This site on a DUF1311 domain-containing protein from Ramlibacter poses a problem of mixed chemistry. A few nonpolar side chains lie among acidic, basic and polar ones, so a binder must cover the greasy surface without stranding charges away from water.

Target sequence: MSENRRTAAIALAFAFLPASGRGDGPADDLPVCCNVVVDSYRNYTRQALDRCRRSVRLRPHERVETDDSAKMRNCIAAGTRESRARLTPALRALRTRGARDALKHYHDIFETTLAGVEPTLEEPVAAYEQRQSSLRHSLAHAWTRFELEER

Starting binder, a 66-residue minibinder: SVEAAIEELKEAIDEHDRRSGGRGSRRQARRNQRRYRKIKRKARRGESPASIYEAIAIVLEDLESA

The binder's second and third helices face a target helix running through His141, Thr144, Arg145, Glu147 and Leu148, along with nearby loops. Mutations are always in the binder, and three-letter residue names refer to the target unless marked as the binder's. Every structure and change in binding here comes from computation, not measurement.

## Variant 1

The mutations are glutamate 7 to aspartate, away from the interface, and glutamate 54 to leucine, where the third helix rests on His141 and Thr144 and hydrogen-bonds to the histidine. If these were the only differences from the starting design, would binding remain the same?

Result: No, it is predicted to increase, and this becomes the best design so far. Binder Leu54 gives up the hydrogen bond but covers Ala140 as well as His141 and Thr144. This uncharged patch probably suits leucine better than a carboxylate.

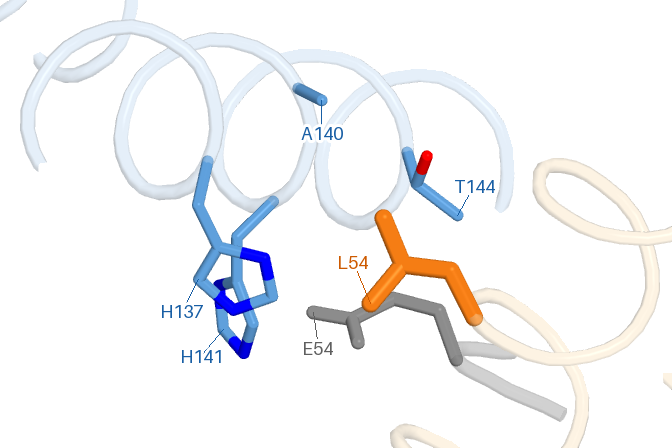
Glutamate 54 to leucine near His137, Ala140, His141 and Thr144, with the old side chain gray, the new one orange and the target blue. Dashes in these pictures mark polar contacts in a single prediction; a bond that most other predictions lack is treated as absent in the text.

## Variant 2

In the second helix, position 35 touches Leu148 and pairs with Glu149 close to Arg145, while position 42 pairs with Glu147. Does changing arginine 35 to methionine and lysine 42 to methionine weaken binding?

Result: Yes, greatly, in the prediction, so neither is kept. Both salt bridges vanish, and binder Lys38 loses its backbone hydrogen bonds as the binder shifts. The methionines offer only contact with Leu148. Removing the lysine may leave binder Glu47 facing Glu147 with no compensating charge.

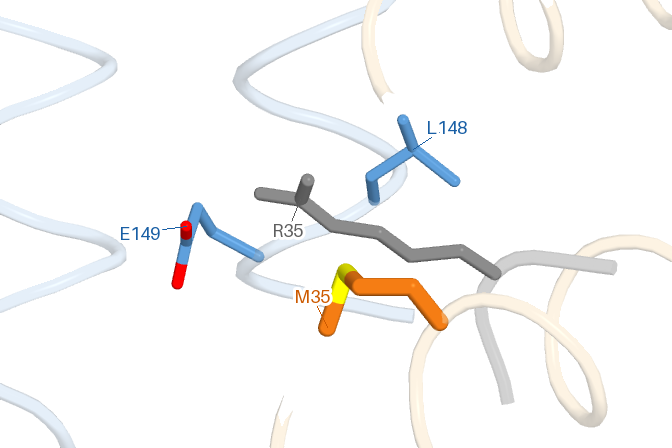
Arginine 35 to methionine beside Leu148 and Glu149.

## Variant 3

Loop position 21 and third-helix position 51 make no lasting target contact. Do glycine 21 to serine and serine 51 to glutamate make this a better binder?

Result: No, it is predicted to be about the same, and the pair is dropped. The binder moves, but neither new side chain finds a partner.

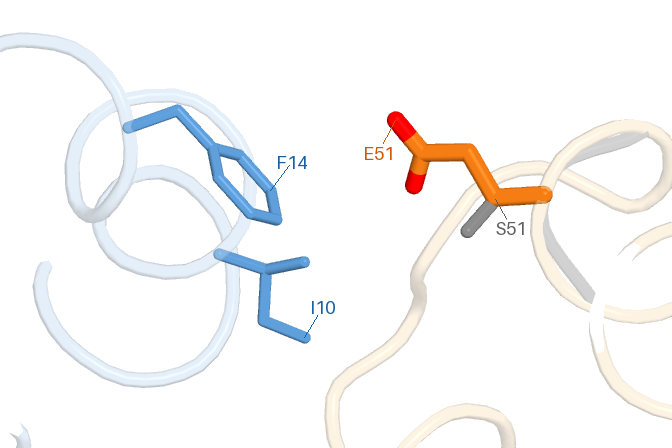
Serine 51 to glutamate, overlaid on the new pose, with Ile10 and Phe14.

## Variant 4

In the second helix, position 34 lies near the like-charged Arg151, position 38 hydrogen-bonds to the backbone of Glu147 and Glu150, and position 44 is free. What is the best estimate for arginine 34 to glycine, lysine 38 to asparagine and arginine 44 to asparagine: stronger, weaker or preserved binding?

Result: Weaker, by this estimate, and all are discarded. Binder Asn38 holds only Glu147, position 34 leaves the interface, and binder Glu61 loses its salt bridge to Arg145. Asparagine may be too short here, and glycine may loosen the helix.

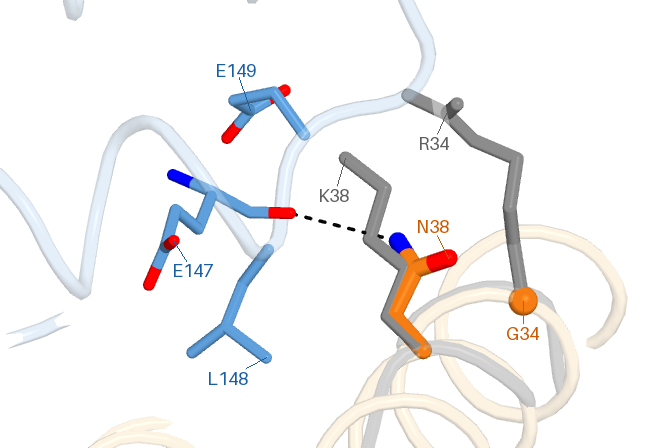
Lysine 38 to asparagine and arginine 34 to glycine, overlaid near Glu147, Leu148 and Glu149.

## Variant 5

Lysine 42 to methionine removes a partner of Glu147, and glutamate 47 to arginine replaces a loop acid close to that same residue. With only these differences from the best design so far, would binding stay the same?

Result: No, it is expected to increase, and both carry forward. Binder Arg47 takes over the salt bridge to Glu147 and leans on Asp29, while binder Met42 just grazes Glu147. Binder Lys38 also gains a salt bridge to Glu150. Turning repulsion into attraction probably explains why losing the lysine is affordable here, unlike in variant 2.

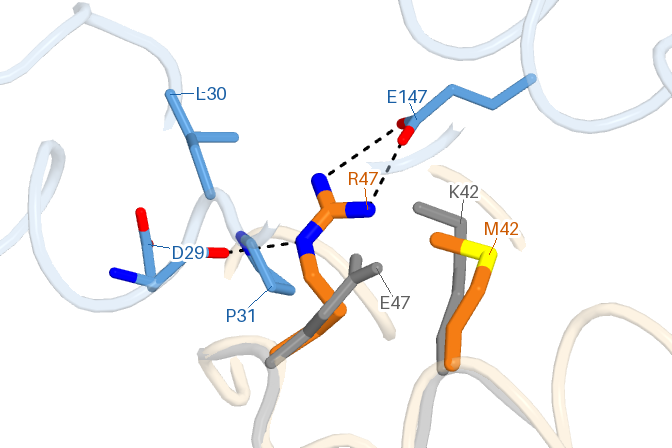
Glutamate 47 to arginine and lysine 42 to methionine, overlaid near Asp29, Leu30, Pro31 and Glu147.

## Variant 6

Loop position 46 has no target partner, while position 55 in the third helix sits against Leu148. Do glycine 46 to arginine and alanine 55 to threonine weaken binding?

Result: Yes, the predicted loss is large, and both are dropped. Binder Thr55 touches Thr144 and Leu148, but binder Ile39 comes off Leu148 and binder Lys38 loses its salt bridge. The branched threonine may crowd the packing, or the loop may need glycine's flexibility.

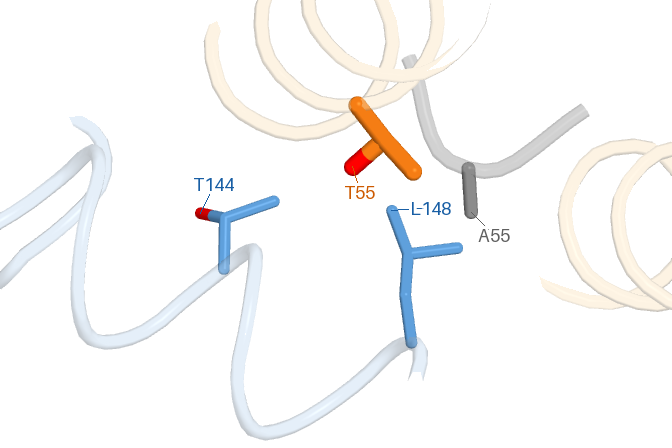
Alanine 55 to threonine against Thr144 and Leu148.

## Variant 7

Position 35 pairs with Glu149 but lies near the positive Arg145, position 51 brushes Asp29, and terminal position 66 is free. Do arginine 35 to methionine, serine 51 to glutamate and alanine 66 to serine make a better binder?

Result: Yes, according to the prediction, and all three are kept. Binder Met35 settles on Leu148, the other two make no stable contact, and binder Lys38 now reaches Val32. Trading mixed electrostatics for nonpolar packing plausibly helps. The same methionine is in variant 2, so its value may depend on having binder Arg47.

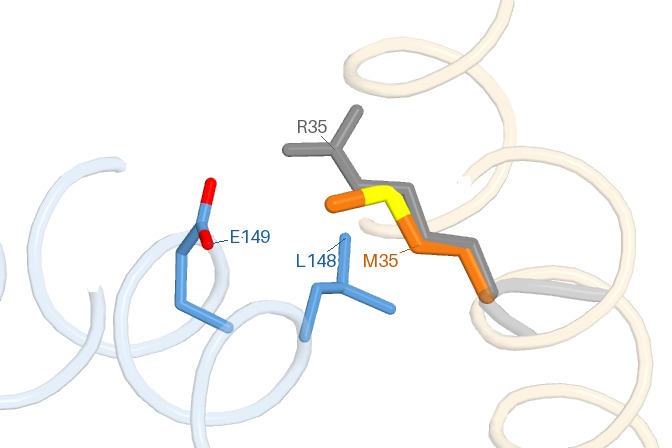
Arginine 35 to methionine, overlaid beside Leu148 and Glu149.

## Variant 8

Position 5 in the first helix and position 60 in the third do not engage the target. Would alanine 5 to asparagine and leucine 60 to phenylalanine be estimated to strengthen, weaken or preserve binding?

Result: Preserve it, by this estimate, so the best design so far stands. Both replacements also stay off the target.

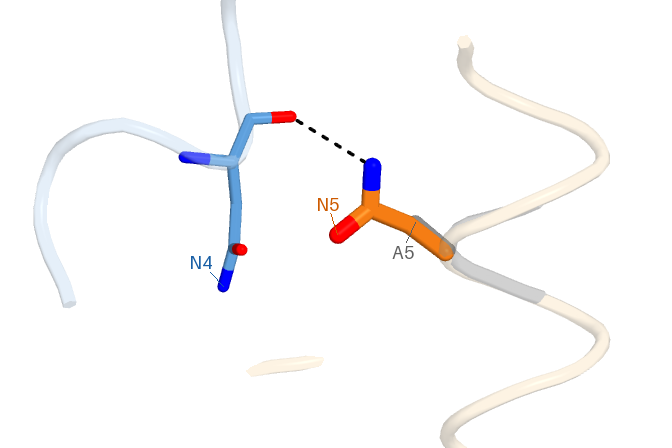
Alanine 5 to asparagine, overlaid on the new pose, with Asn4.

## Variant 9

Arginine 47 to lysine alters the partner of Glu147, and leucine 54 to histidine alters the residue covering Ala140, His141 and Thr144. If nothing else differed, would binding hold steady?

Result: No, it is predicted to fall sharply, and neither is retained. Binder Lys47 keeps the salt bridge. Binder His54 touches His141 and hydrogen-bonds to Thr144 but leaves Ala140, while binder Lys38 loses Val32 and its bond to the Glu147 backbone. A polar ring may fit poorly at 54, though the lysine could share the blame.

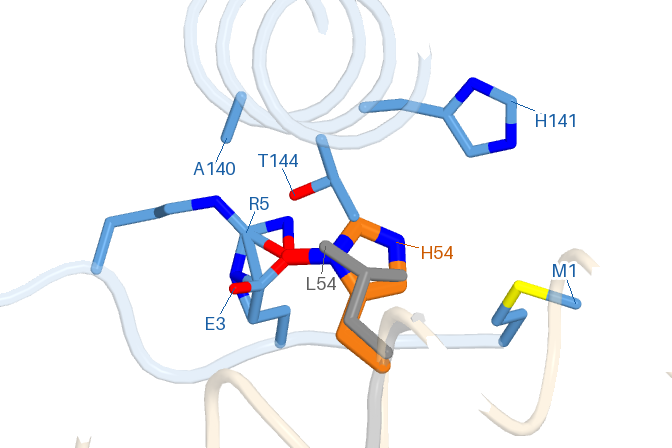
Leucine 54 to histidine, overlaid near Ala140, His141 and Thr144.

## Variant 10

Position 38 grips Val32, Glu147 and Glu150, position 39 lies on Leu148, and position 53 touches Ala13. Do lysine 38 to arginine, isoleucine 39 to glutamate and tyrosine 53 to serine weaken binding?

Result: Yes, severely in the model, which cannot place the binder reliably. All are dropped. An acid against Leu148 is chemically unfavorable, but any of the three could contribute.

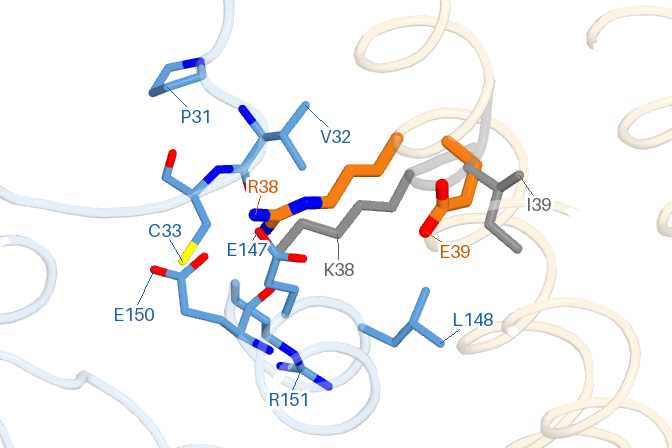
Lysine 38 to arginine and isoleucine 39 to glutamate, laid on the earlier pose near Val32, Glu147, Leu148 and Glu150.

## Variant 11

Methionine 35 to arginine and leucine 54 to glutamate restore starting residues where the binder now covers Leu148 and the patch of Ala140, His141 and Thr144. Does this make a better binder?

Result: No, a worse one by prediction, so the reversals are discarded. Binder Arg35 regains Glu149 along with its unfavorable neighbor Arg145, and binder Glu54 touches only Thr144. This supports the nonpolar pair without separating their contributions.

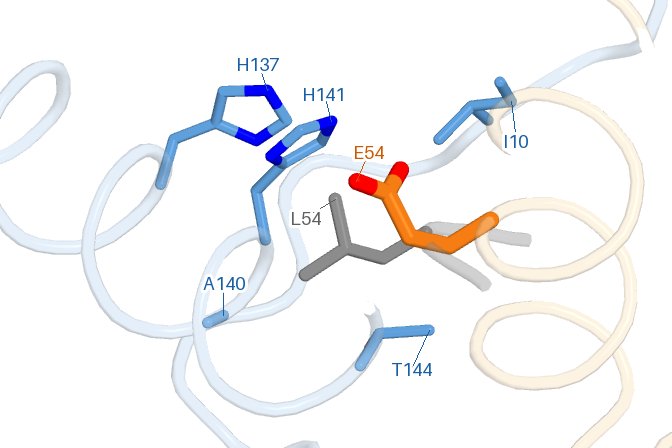
Leucine 54 to glutamate near His137, Ala140, His141 and Thr144.

## Variant 12

Position 45, ending the second helix, skims the stretch from Asp28 to Val32, and position 60 is off the interface. What is the estimate for arginine 45 to methionine with leucine 60 to phenylalanine?

Result: Predicted binding is preserved, and neither is adopted. The new side chains make no persistent target contact, suggesting that the arginine's light touch adds little.

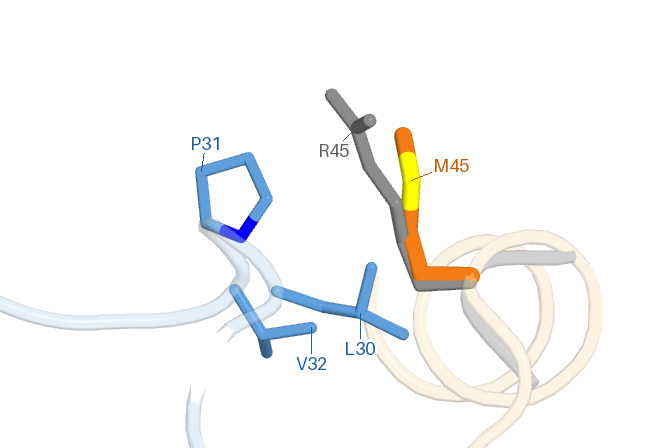
Arginine 45 to methionine, overlaid near Leu30, Pro31 and Val32.

## Variant 13

Serine 1 to methionine changes a free terminus. Lysine 38 to asparagine changes the residue that bonds to the backbone of Val32, Glu147 and Glu150 and pairs with the Glu150 side chain. Would these differences alone leave binding the same?

Result: No, it is computed to decrease greatly, and both are dropped. Binder Asn38 makes only a backbone hydrogen bond, to Leu148. Since binder Met1 stays off the target, losing lysine's reach and charge is the likely cause.

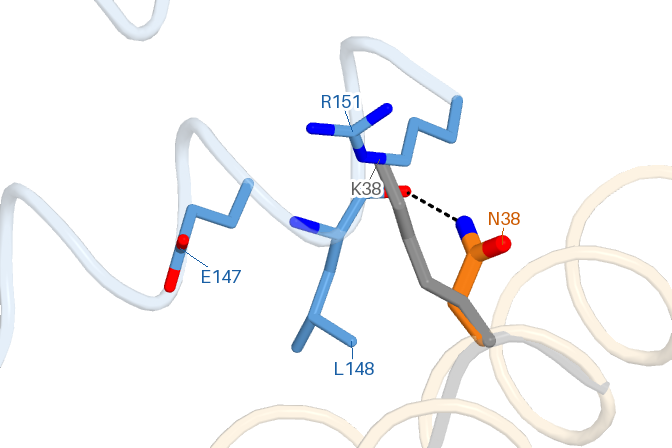
Lysine 38 to asparagine, overlaid near Glu147, Leu148 and Arg151.

## Variant 14

Position 38 links Val32, Glu147 and Glu150, while position 54 covers Ala140, His141 and Thr144. Do lysine 38 to histidine and leucine 54 to phenylalanine weaken binding?

Result: Yes, by a wide predicted margin, so neither stays. Binder His38 touches Val32, Cys33, Glu147, Leu148 and Arg151 and bonds to the Arg151 backbone, but lacks the salt bridge. Binder Phe54 trades Thr144 for His137. Broad ring contact apparently cannot replace the fit of the old side chains.

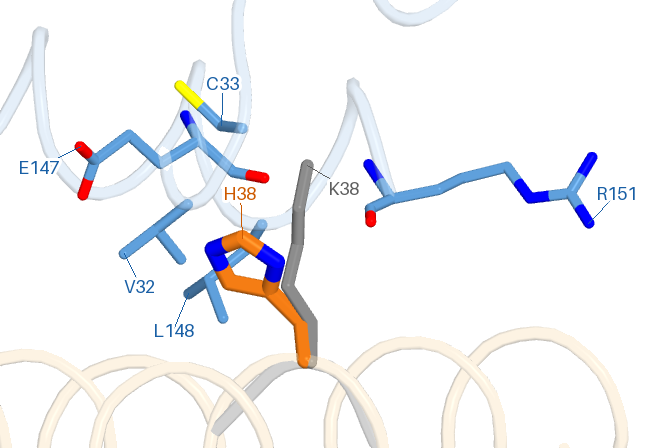
Lysine 38 to histidine, overlaid among Val32, Cys33, Glu147, Leu148 and Arg151.

## Variant 15

First-helix position 3 is clear of the target, while third-helix position 58 nestles among His141, Thr144, Arg145 and Leu148. Do glutamate 3 to arginine and isoleucine 58 to alanine make a better binder?

Result: No, a much worse one in the prediction, with no dependable bound arrangement. Both are discarded. Alanine probably leaves a hollow at the center of the interface.

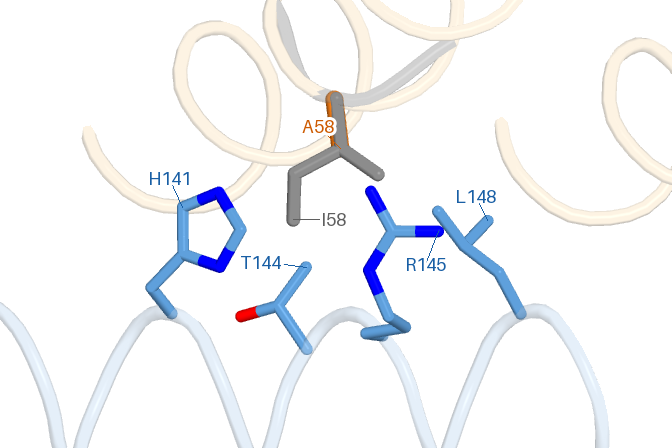
Isoleucine 58 to alanine, laid on the earlier pose among His141, Thr144, Arg145 and Leu148.

## Variant 16

Position 34 rests on Arg151 despite their like charges, and position 61 hydrogen-bonds to His141. Are arginine 34 to lysine and glutamate 61 to valine estimated to strengthen, weaken or preserve binding?

Result: Weaken it greatly, by this estimate, and neither is kept. Binder Lys34 retains the repulsion without the packing, binder Val61 loses His141, and binder Lys38 slips from Val32 and its salt bridge. These edge residues may help hold the binder in register.

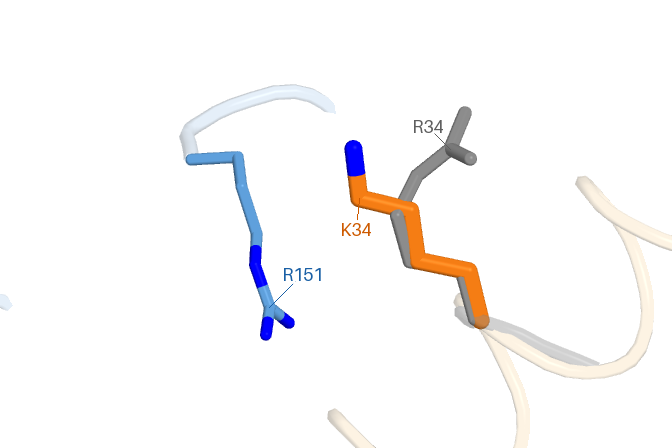
Arginine 34 to lysine, overlaid beside Arg151.

## Variant 17

Proline 49 to isoleucine changes a non-contacting residue at the start of the third helix, and leucine 54 to serine shrinks the side chain on Ala140, His141 and Thr144. With just these differences, would binding remain the same?

Result: No, it is expected to decrease, and both are dropped. Binder Ile49 finds no partner, and binder Ser54 only grazes His141 and Thr144, probably too small to cover the patch.

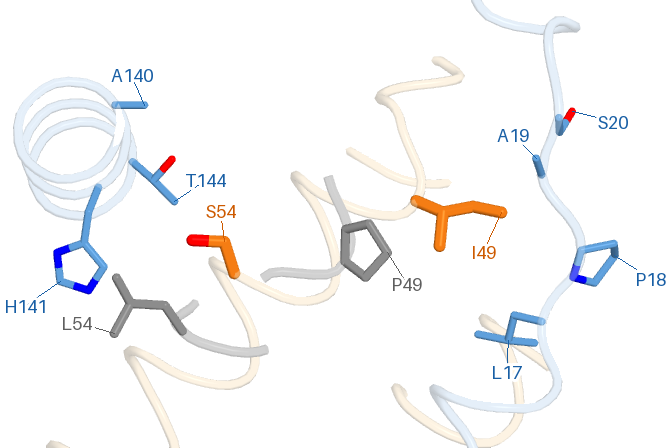
Leucine 54 to serine and proline 49 to isoleucine, with Leu17, Pro18, Ala140, His141 and Thr144.

## What the target wants

The best design overall is variant 7, which also carries the mutations of variants 1 and 5. It is predicted to bind far better than the start, with a confidently modelled interface.

Final sequence: SVEAAIDELKEAIDEHDRRSGGRGSRRQARRNQRMYRKIKRMARRGRSPAEIYLAIAIVLEDLESS

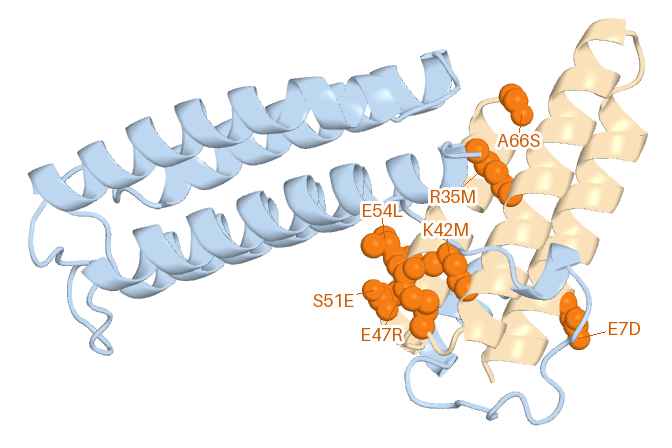
The final complex, with the target pale blue, the binder pale orange and side chains that differ from the start as orange spheres.

Mutations came in groups, so individual roles are inferred. The predictions favor a nonpolar center: binder Met35, Ile39 and a small Ala55 around Leu148, binder Ile58 between Leu148 and His141, and binder Leu54 over Ala140, His141 and Thr144.

Around it they favor long polar side chains. Binder Lys38 ties together Val32, Glu147 and Glu150, and binder Arg47 answers the charge of Glu147. At the edges, binder Arg34 rests on Arg151, binder Glu61 bonds to His141 and binder Asp62 pairs with Arg145.

The predictions argue against replacing the binder's Lys38, shrinking its Ile58, putting polar or aromatic residues at its position 54, or adding an acid beside Leu148. They also disfavor leaving Glu147 facing a binder acid without a positive partner.